Scientist: How does a binder grip a surface that mixes exposed aromatic rings with both kinds of charge? That is the problem posed by this site on a DUF433 domain-containing protein from a Chloroflexota bacterium.

The target is: MLVFEKEQVPLHYDKYGAVRVIGSRVTLDTIVSFFEQGESPEEIVDGFPTLRRADVYAIVSYYLKNKTAVRAYLREREKRAKTLRKKVETRSNTRDLKKRLLARQTAK

The starting nanobody is: EVQLVESGGGLVQTGDSLRLSCAASGSDGEILGDAWFRQAPGKQRELVARVDSEGSTRYADFAKVRFTISRDTAKQTVYLQMSSLRPEDTAVYYCAVVDFFGIYWGQGTQVTVSS

Predicted structure:
């Protein structure tokens, strides 16, 4: 018997308020931007190795049902882009340490 | 903030070649993908070519034979080599750069191909 339950959209907020695909570094911004330029969910997923087909379809469906809210979110992202980038750039010192640790691990 | 500078457009004749460049400046090198799109007057913007973070490329059908996308990671520049240009290639060409923070679009460079 088929069961028809609500599924969560595969999106999450990061600690700086950007919405990203679960399991990927790709943002909601990127998916919506390509979709609005005429890319299908299939074409979008083919362009990013970390994306899964079902996730991109779910996200596009979510966007189509919530255009006003998503467009408002995207406008606020543009206004705060410099501030958000500055916060992530400060965190990148930690990421740089992670890169050095991974380099040592790979060299073994 | 990533700044994109597109160049290489212009007026050319049918059969000519052009090389478009999109130089990105900004933060480190967390590029998730690059793409070229184009928009002719009165038409919707459409993909021309894309290259992902692993170097895999994808082309629109009209571009598969005549156009080549490439990336110079050291210069943070993406290129579109266009050969055998036709009047229907006349459009504004936009680069798109996807990084950790999101997607950025260039201002566009005009390509006009005369008969």
């Amino acid at each position: 018997m088929l069961v028809f339950e609500k599924e969560q959209v595969p999106l999450h907020y990061d600690k700086y308020g950007a919405v990203r695909v679960i399991g990927s570094r790709v943002t909601l911004d990127t998916i919506v931007s390509f979709f609005e330029q005429g890319e299908s969910p299939e074409e979008i997923v083919d362009g990013f190795p970390t994306l899964r087909r079902a996730d991109v379809y779910a996200i596009v469906s979510y966007y189509l049902k919530n255009k006003t809210a998503v467009r408002a979110y995207l406008r606020e992202r543009e206004k705060r882009a410099k501030t958000l980038r500055k916060k992530v750039e400060t965190r990148s010192n930690t990421r740089d340490l992670k890169k050095r640790l991974l380099a040592r691990q790979t060299a073994k | 903030e990533v700044q994109l500078v597109e160049s290489g457009g212009g007026l050319v004749q049918t059969g000519d070649s052009l090389r478009l460049s999109c130089a990105a400046s900004g933060s480190d090198g967390e590029i998730l993908g690059d793409a070229w799109f184009r928009q002719a007057p009165g038409k919707q913007r459409e993909l021309v070519a894309r290259v992902d973070s692993e170097g895999s490329t994808r082309y629109a059908d009209f571009a598969k034979v005549r156009f080549t996308i490439s990336r110079d990671t050291a210069k943070q520049t993406v290129y579109l080599q266009m050969s055998s240009l036709r009047p229907e290639d006349t459009a504004v060409y936009y680069c798109a750069v996807v990084d950790f923070f999101g997607i950025y679009w260039g201002q566009g460079t005009q390509v006009t191909v005369s008969s």

Colleague: Every structure and outcome here is computed, and none is measured. Numbering runs sequentially along each chain, without an antibody scheme. Replacements are always in the binder.

Scientist: Take valine in place of Arg50, threonine in place of Val98 and isoleucine in place of Asp99. In CDR2, Arg50 meets target Glu39, Glu43 and Gly47. In CDR3, Val98 rests against target Thr30, Phe34 and Phe48, while Asp99 has no steady partner. Improvement or regression?

Colleague: A large predicted regression, with no reliable pose. Losing Arg50's salt bridge to Glu39 could hurt, as could a hydroxyl beside aromatic rings.

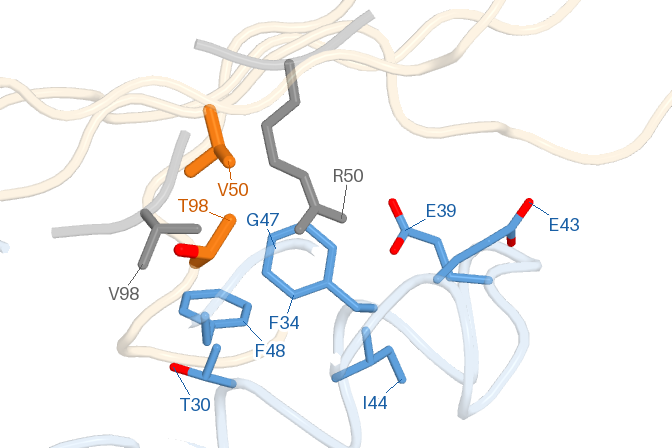
Valine in place of Arg50 and threonine in place of Val98 near target Glu39 and Phe34, with old side chains gray, new ones orange and target residues blue. Only one of the repeated predictions is pictured each time, with dashes for its possible hydrogen bonds; some don't hold up in repeat predictions, and the text doesn't count them.

Scientist: In CDR1, consider aspartate in place of Glu30, which lacks a steady contact, and phenylalanine in place of Leu32, which lies against target Arg25, Val26 and Phe48. Up, down or flat?

Colleague: Far down in the prediction, which finds no convincing placement. The ring may be too bulky for leucine's niche.

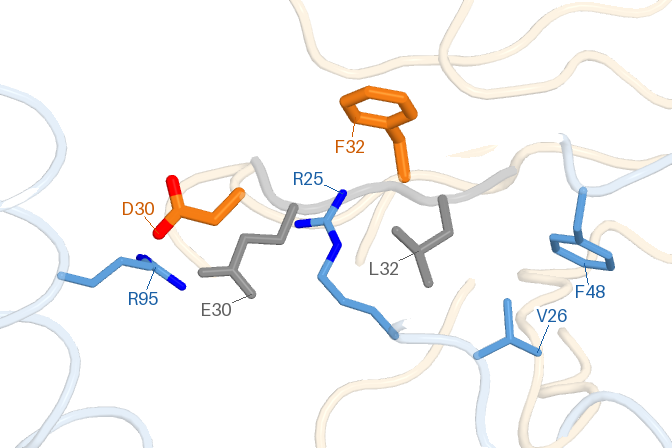
Aspartate in place of Glu30 and phenylalanine in place of Leu32, near target Arg25, Val26 and Phe48.

Scientist: What happens with threonine in place of that same Leu32 and lysine in place of Arg58, a CDR2 residue that pairs with target Glu39 and touches Glu43?

Colleague: Predicted binding deteriorates sharply, and the pose is uncertain. Threonine offers less nonpolar surface and lysine fewer hydrogen bonds, so either might matter.

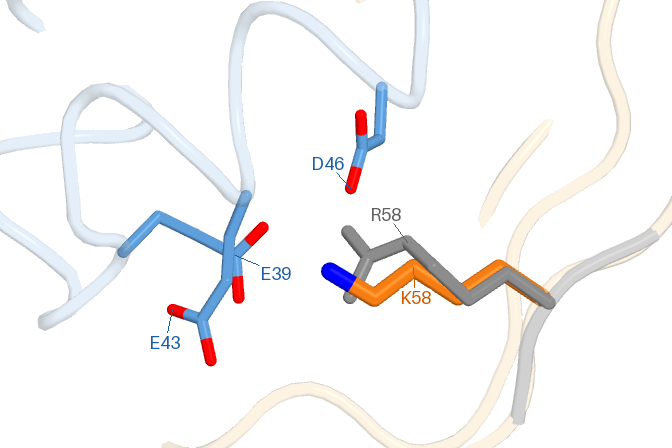
Lysine in place of Arg58, near target Glu39 and Glu43.

Scientist: Characterise alanine in place of Ser27, serine in place of Arg50 and tryptophan in place of Asp52. Ser27 grazes target Arg85, Arg50 pairs with Glu39, and Asp52 leans on Pro49.

Colleague: Strongly unfavourable, as modelled, with no dependable pose. Serine removes the salt bridge, and tryptophan may crowd the target's loop.

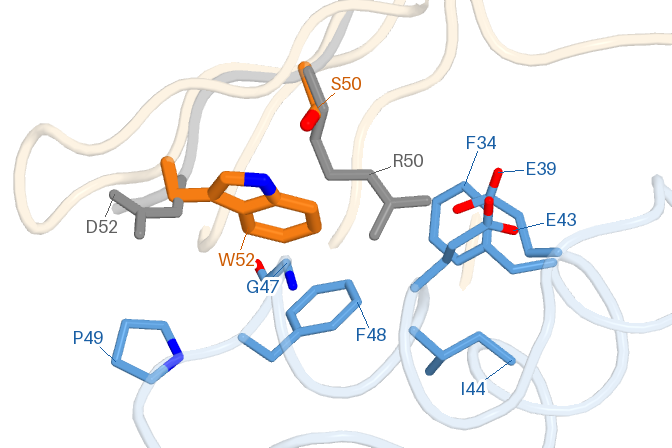
Serine in place of Arg50 and tryptophan in place of Asp52, near target Glu39 and Pro49.

Scientist: Consider asparagine in place of Asp52, arginine in place of Ser56 and serine in place of Phe100. Asp52 touches target Pro49, Ser56 has no steady partner, and Phe100 lies against Arg20 and Arg25. Improvement or regression?

Colleague: A predicted improvement, so this becomes the running best. The pose shifts, Asn52 stays on Pro49, and Arg56 and Arg58 gain salt bridges to target Asp46 and Glu43 respectively. Ser100 keeps a backbone hydrogen bond to Arg20 and adds a hydrogen bond to Arg25. A more positive CDR2 plausibly suits the acidic patch, though no replacement is isolated.

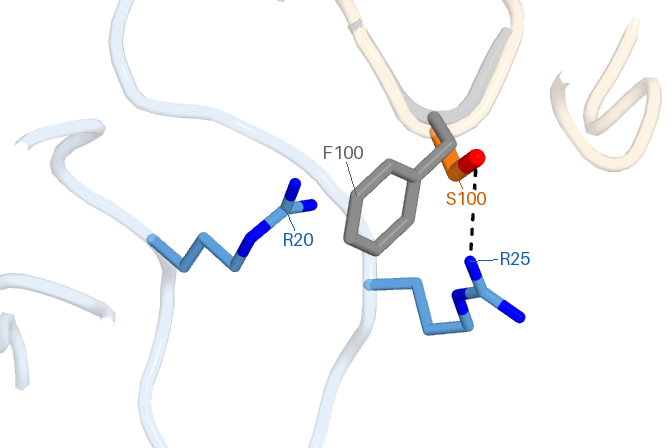
Serine in place of Phe100, near target Arg20 and Arg25.

Scientist: From there, take tyrosine in place of Glu30, tyrosine in place of Arg56 and arginine in place of Ser100. Glu30 now pairs with target Arg25, Arg56 with Asp46, and Ser100 bonds to Arg20 and Arg25. Which way does binding go?

Colleague: Steeply down, by prediction, without a trustworthy pose. Those ion pairs become impossible, and Arg100 would probably face like charges.

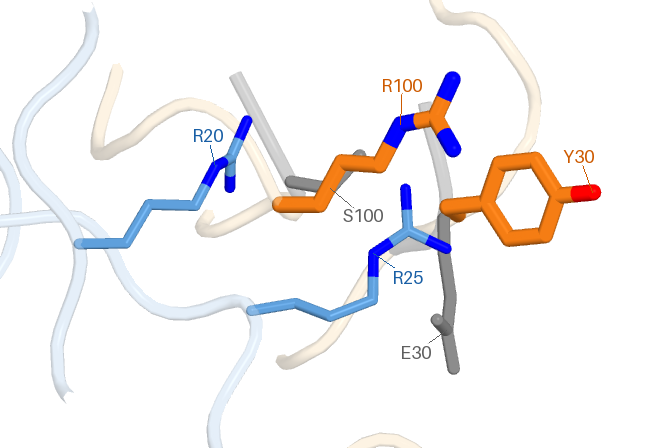
Arginine in place of Ser100 and tyrosine in place of Glu30, near target Arg20 and Arg25.

Scientist: What happens with asparagine in place of Ser53, which has no steady contact, and arginine in place of Phe101, whose backbone bonds to target Arg77?

Colleague: Binding probably stays level, and neither is kept. The pose shifts and Asn53 brushes target Pro49. The backbone bond survives, suggesting that it needs no ring.

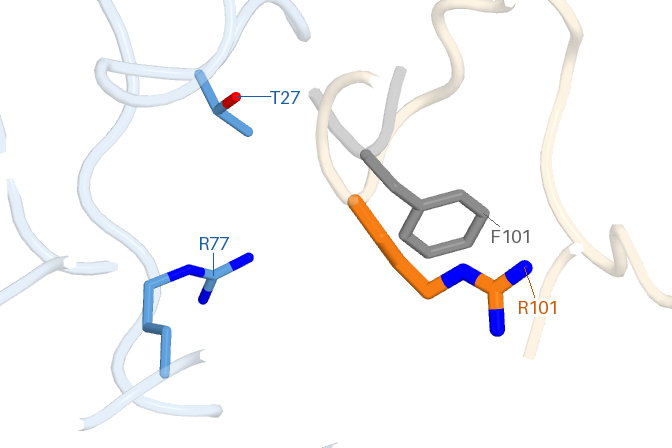
Arginine in place of Phe101, near target Thr27 and Arg77.

Scientist: Characterise aspartate in place of Glu30, tyrosine in place of Ala96 and glutamate in place of Ser100. Glu30 and Ser100 both engage target Arg25, while Ala96 has no steady partner.

Colleague: Unfavourable: predicted binding suffers. Both acids pair with Arg25, and Tyr96 bonds to target Ser33 and touches Phe34. But the pose shifts, taking binder Leu32 off target Phe48 and binder Val98 off Phe34, which may outweigh the gains.

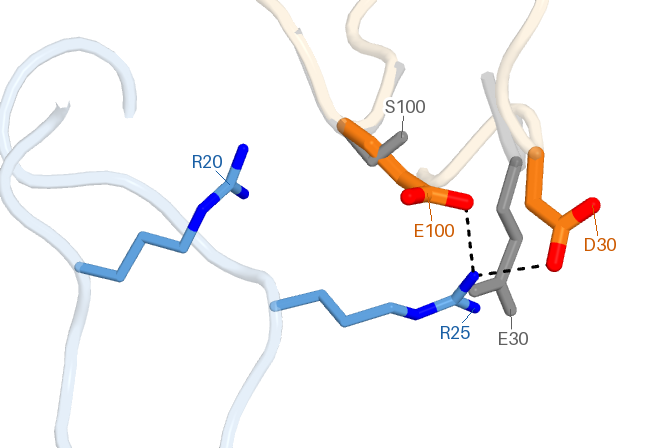
Glutamate in place of Ser100 and aspartate in place of Glu30, near target Arg20 and Arg25.

Scientist: Consider glycine in place of Arg50, aspartate in place of Ser53 and serine in place of Gly102. Arg50 holds target Glu39 and the Glu43 backbone, Ser53 is free, and Gly102 skims Thr27 and Thr30. Better or worse than the running best?

Colleague: Much worse in the model, with no settled pose. Removing a positive charge and adding a negative one probably suits the acidic patch poorly.

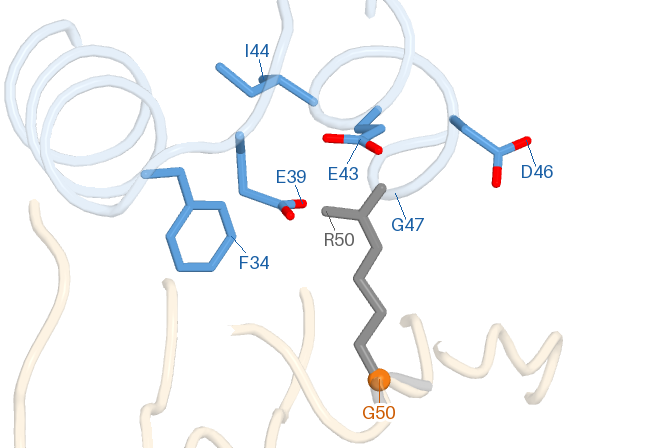
Glycine in place of Arg50, near target Glu39 and Glu43.

Scientist: Take leucine in place of Arg58, which pairs with target Glu43, and lysine in place of Ile103, which lies along Thr30, Ser33 and Phe34. Up, down or flat?

Colleague: Far down, as computed, and the placement is unresolved. The likely trouble is that charge leaves an ion pair and arrives on an uncharged stretch of helix.

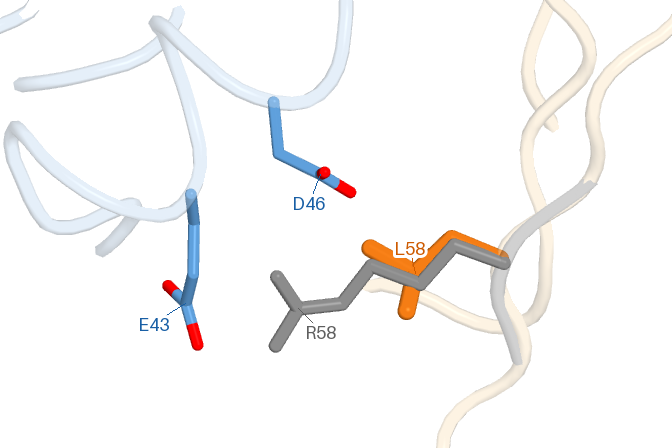
Leucine in place of Arg58, near target Glu43 and Asp46.

Scientist: What happens with phenylalanine in place of Arg50, histidine in place of Arg58 and aspartate in place of Ser100? The old residues engage target Glu39, Glu43 and Arg25 respectively.

Colleague: Binding probably deteriorates. In a shifted pose, Phe50 meets target Phe34, Gly47 and Phe48, His58 bonds to Glu39, and Asp100 pairs with Arg25. That apparently cannot repay the arginines' salt bridges and the lost hydrogen bond from binder Trp105 to target Ser33.

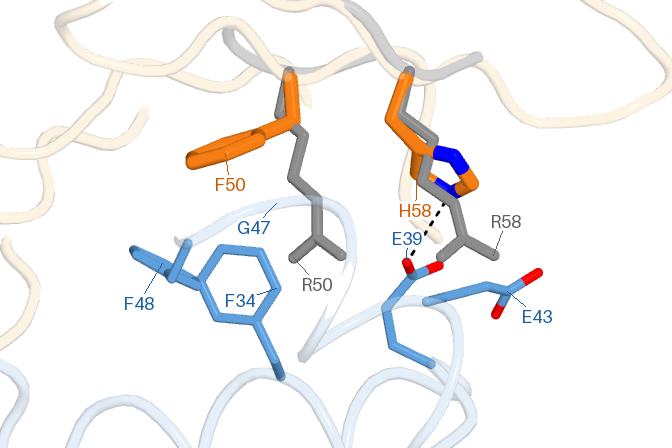
Phenylalanine in place of Arg50 and histidine in place of Arg58, near target Phe34, Glu39 and Glu43.

Scientist: Characterise valine in place of Asn52, asparagine in place of Arg58 and histidine in place of Gly102. Asn52 touches target Pro49, Arg58 pairs with Glu43, and Gly102 skims Thr27 and Thr30.

Colleague: Very unfavourable in the prediction, with no credible pose. Asparagine lacks arginine's reach and charge, and histidine may not fit where glycine sits.

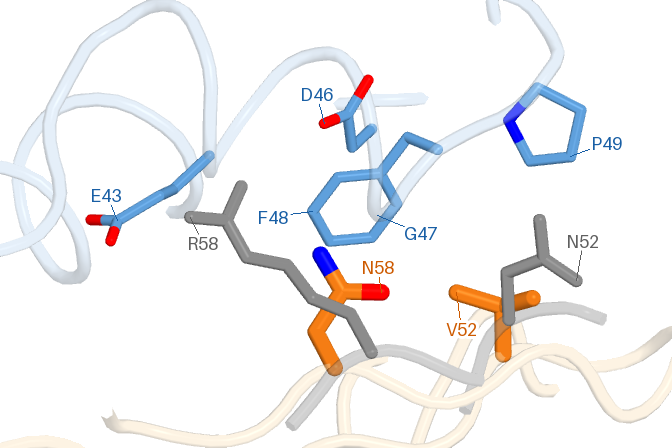
Asparagine in place of Arg58 and valine in place of Asn52, near target Glu43 and Pro49.

Scientist: Consider aspartate in place of Leu32, glutamine in place of Asn52 and tyrosine in place of Gly102. The old residues lie by target Val26, Pro49 and Thr30 respectively. Improvement or regression?

Colleague: A large predicted regression, leaving the pose in doubt. Aspartate would put charge into a partly nonpolar niche, and tyrosine may crowd the helix.

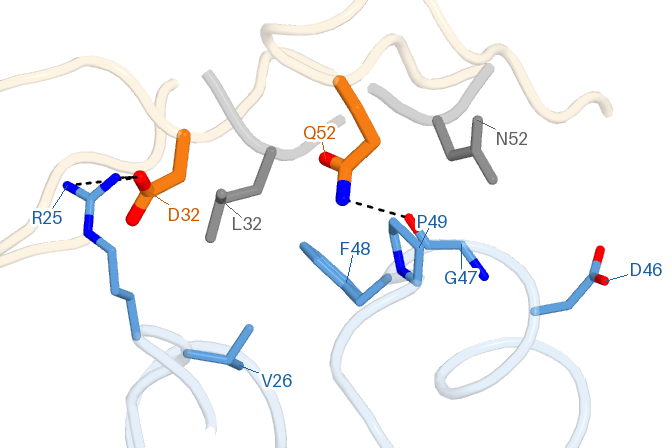
Glutamine in place of Asn52 and aspartate in place of Leu32, near target Pro49, Val26 and Phe48.

Scientist: Take asparagine in place of the free Ser53 and alanine in place of Val98, which touches target Thr30, Phe34 and Phe48. Up, down or flat?

Colleague: Flat, by prediction, so the running best stands. The pose shifts, Asn53 grazes target Pro49, and Ala98 retains only Phe48. Valine's extra bulk seems dispensable.

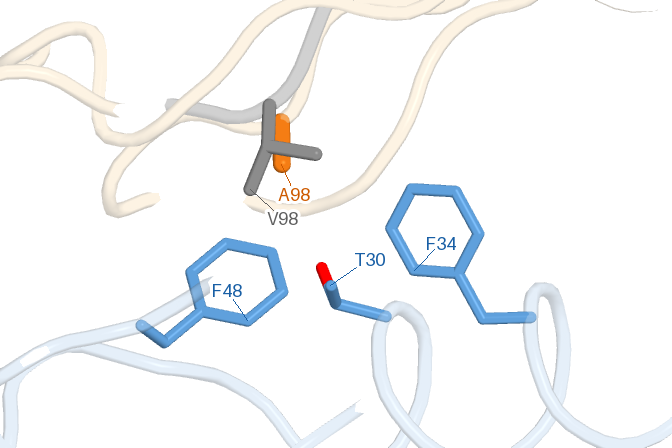
Alanine in place of Val98, near target Thr30, Phe34 and Phe48.

Scientist: What happens with glycine in place of Glu54, aspartate in place of Ala96 and methionine in place of Ile103? Glu54 rests on target Pro49, Ala96 has no steady contact, and Ile103 lines the helix at Phe34.

Colleague: Predicted binding falls heavily, and no firm pose emerges. Asp96 might bury a charge, or methionine fit less snugly, but the cause is unclear.

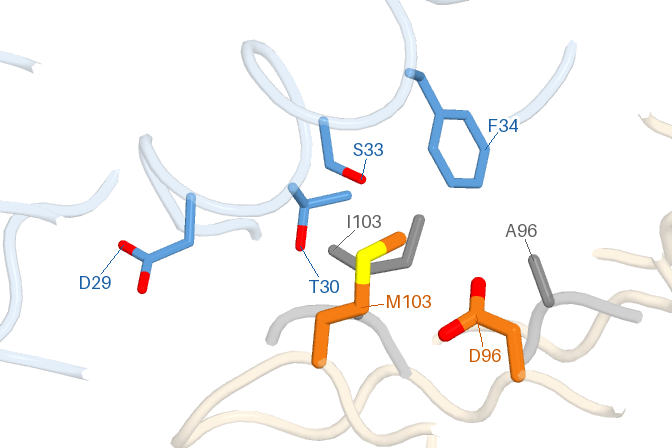
Methionine in place of Ile103 and aspartate in place of Ala96, near target Thr30, Ser33 and Phe34.

Scientist: Characterise methionine in place of Gly33, in CDR1, with asparagine in place of Ser53. Neither old residue touches the target steadily.

Colleague: Favourable: predicted binding improves, and both join the running best. Met33 settles against target Phe34, Gly47 and Phe48, while Asn53 barely reaches Pro49. Binder Asn52 gains a bond to the Gly47 backbone, though some packing elsewhere goes. Methionine filling a nonpolar gap is the likelier explanation, since earlier variants with Asn53 stay level.

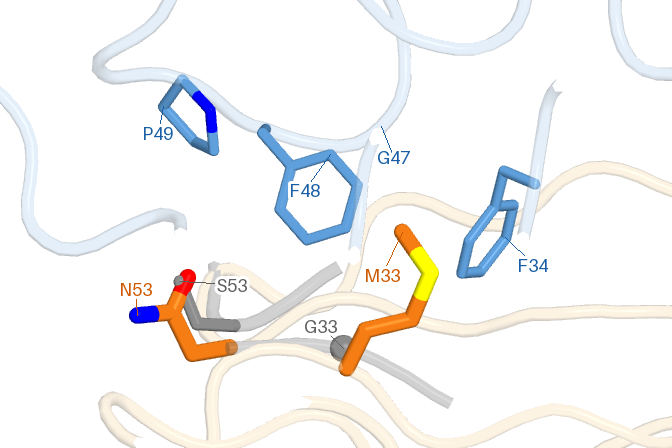
Methionine in place of Gly33 and asparagine in place of Ser53, near target Phe34, Phe48 and Pro49.

Scientist: On that design, consider serine in place of Asp34, alanine in place of Val98 and arginine in place of Phe101. Asp34 has no steady partner, Val98 touches target Thr30, Phe34 and Phe48, and Phe101's backbone bonds to Arg77. Improvement or regression?

Colleague: A predicted improvement, and all are carried forward. Ala98 touches Thr30, while Arg101 keeps the backbone bond and lies against target Tyr16, despite the like charge of Arg20 nearby. Binder Leu32 gains packing on target Arg25 and Val26. Ser34 has no steady contact, and the contacts don't clearly explain the gain.

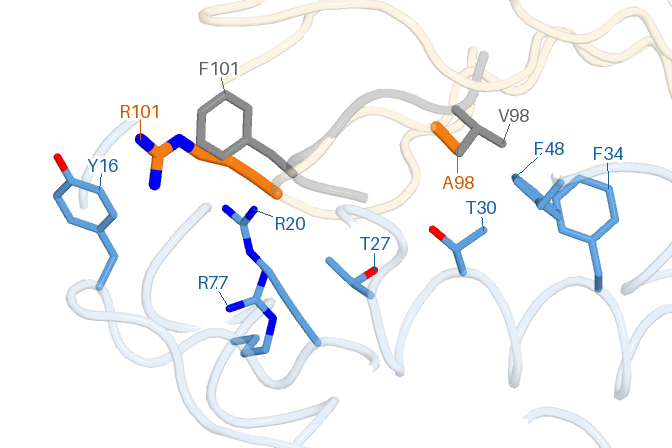
Arginine in place of Phe101 and alanine in place of Val98, near target Tyr16, Arg20, Thr30 and Arg77.

Scientist: Take arginine in place of Glu30, histidine in place of Arg50 and phenylalanine in place of Arg56. The old residues pair with target Arg25, Glu39 and Asp46 respectively. Up, down or flat?

Colleague: Far down in the model. Arg30 faces the like charge of Arg25, His50 only skims the target, and Phe56 finds no steady partner. Lost charge complementarity is the probable cause.

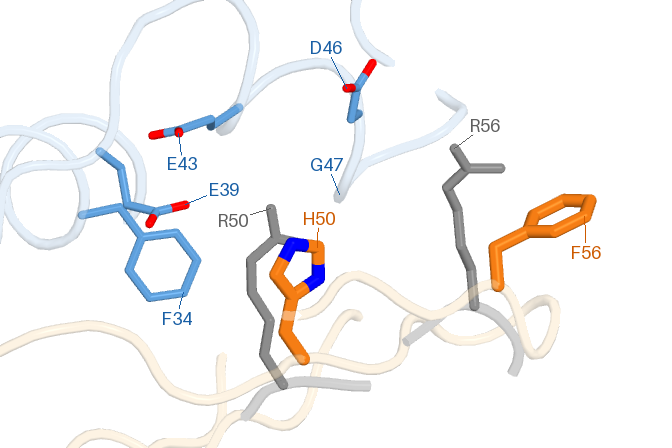
Histidine in place of Arg50 and phenylalanine in place of Arg56, near target Glu39, Glu43 and Asp46.

Scientist: What happens with threonine in place of Arg50, arginine in place of Ala98 and serine in place of Arg101? Arg50 pairs with target Glu39, Ala98 touches Thr30, and Arg101 meets Tyr16 and Arg77.

Colleague: Binding probably deteriorates greatly, with no reliable pose. Threonine cannot form the salt bridge, and arginine may be too large and polar for position 98.

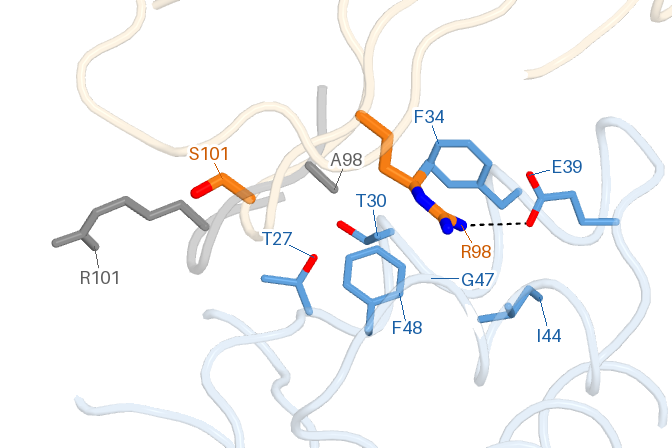
Arginine in place of Ala98 and serine in place of Arg101, near target Thr27, Thr30 and Phe34.

Scientist: Which design is best overall?

Colleague: The one carrying Met33, Ser34, Asn52, Asn53, Arg56, Ala98, Ser100 and Arg101. It is predicted to bind far better than the start, with a confidently modelled interface.

Its sequence is: EVQLVESGGGLVQTGDSLRLSCAASGSDGEILMSAWFRQAPGKQRELVARVNNEGRTRYADFAKVRFTISRDTAKQTVYLQMSSLRPEDTAVYYCAVADSRGIYWGQGTQVTVSS

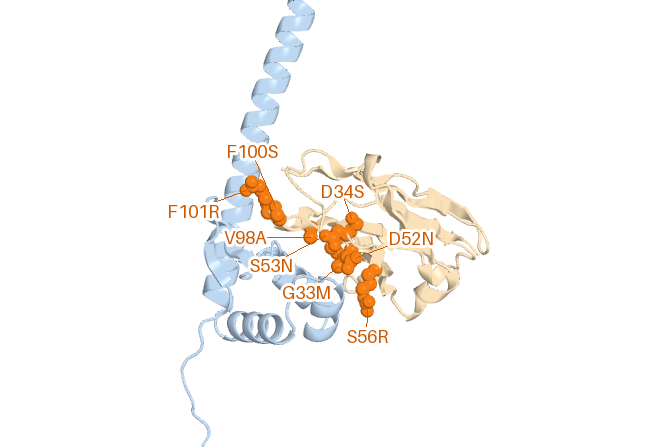
The whole final complex, with the target pale blue, the binder pale orange and side chains that differ from the start as orange spheres.

Scientist: So what does this target want from a binder?

Colleague: The predictions favour arginines at binder positions 50, 56 and 58, facing target Glu39, Glu43 and Asp46, and an acidic Glu30 opposite target Arg25. They favour nonpolar side chains between those charges: Met33 against the target's phenylalanines, Leu32 by Val26, a small residue at 98 and Ile103 along the helix. Asn52 bonds to the target's backbone, while binder positions 100 and 101 use their own backbones to hold target Arg20 and Arg77, with neutral serine preferred at 100.

They disfavour replacing those CDR2 arginines or Leu32, putting positive charge opposite Arg25, placing charge at 98 or 103, and enlarging Gly102. Because the replacements come in groups, each of these preferences remains an inference.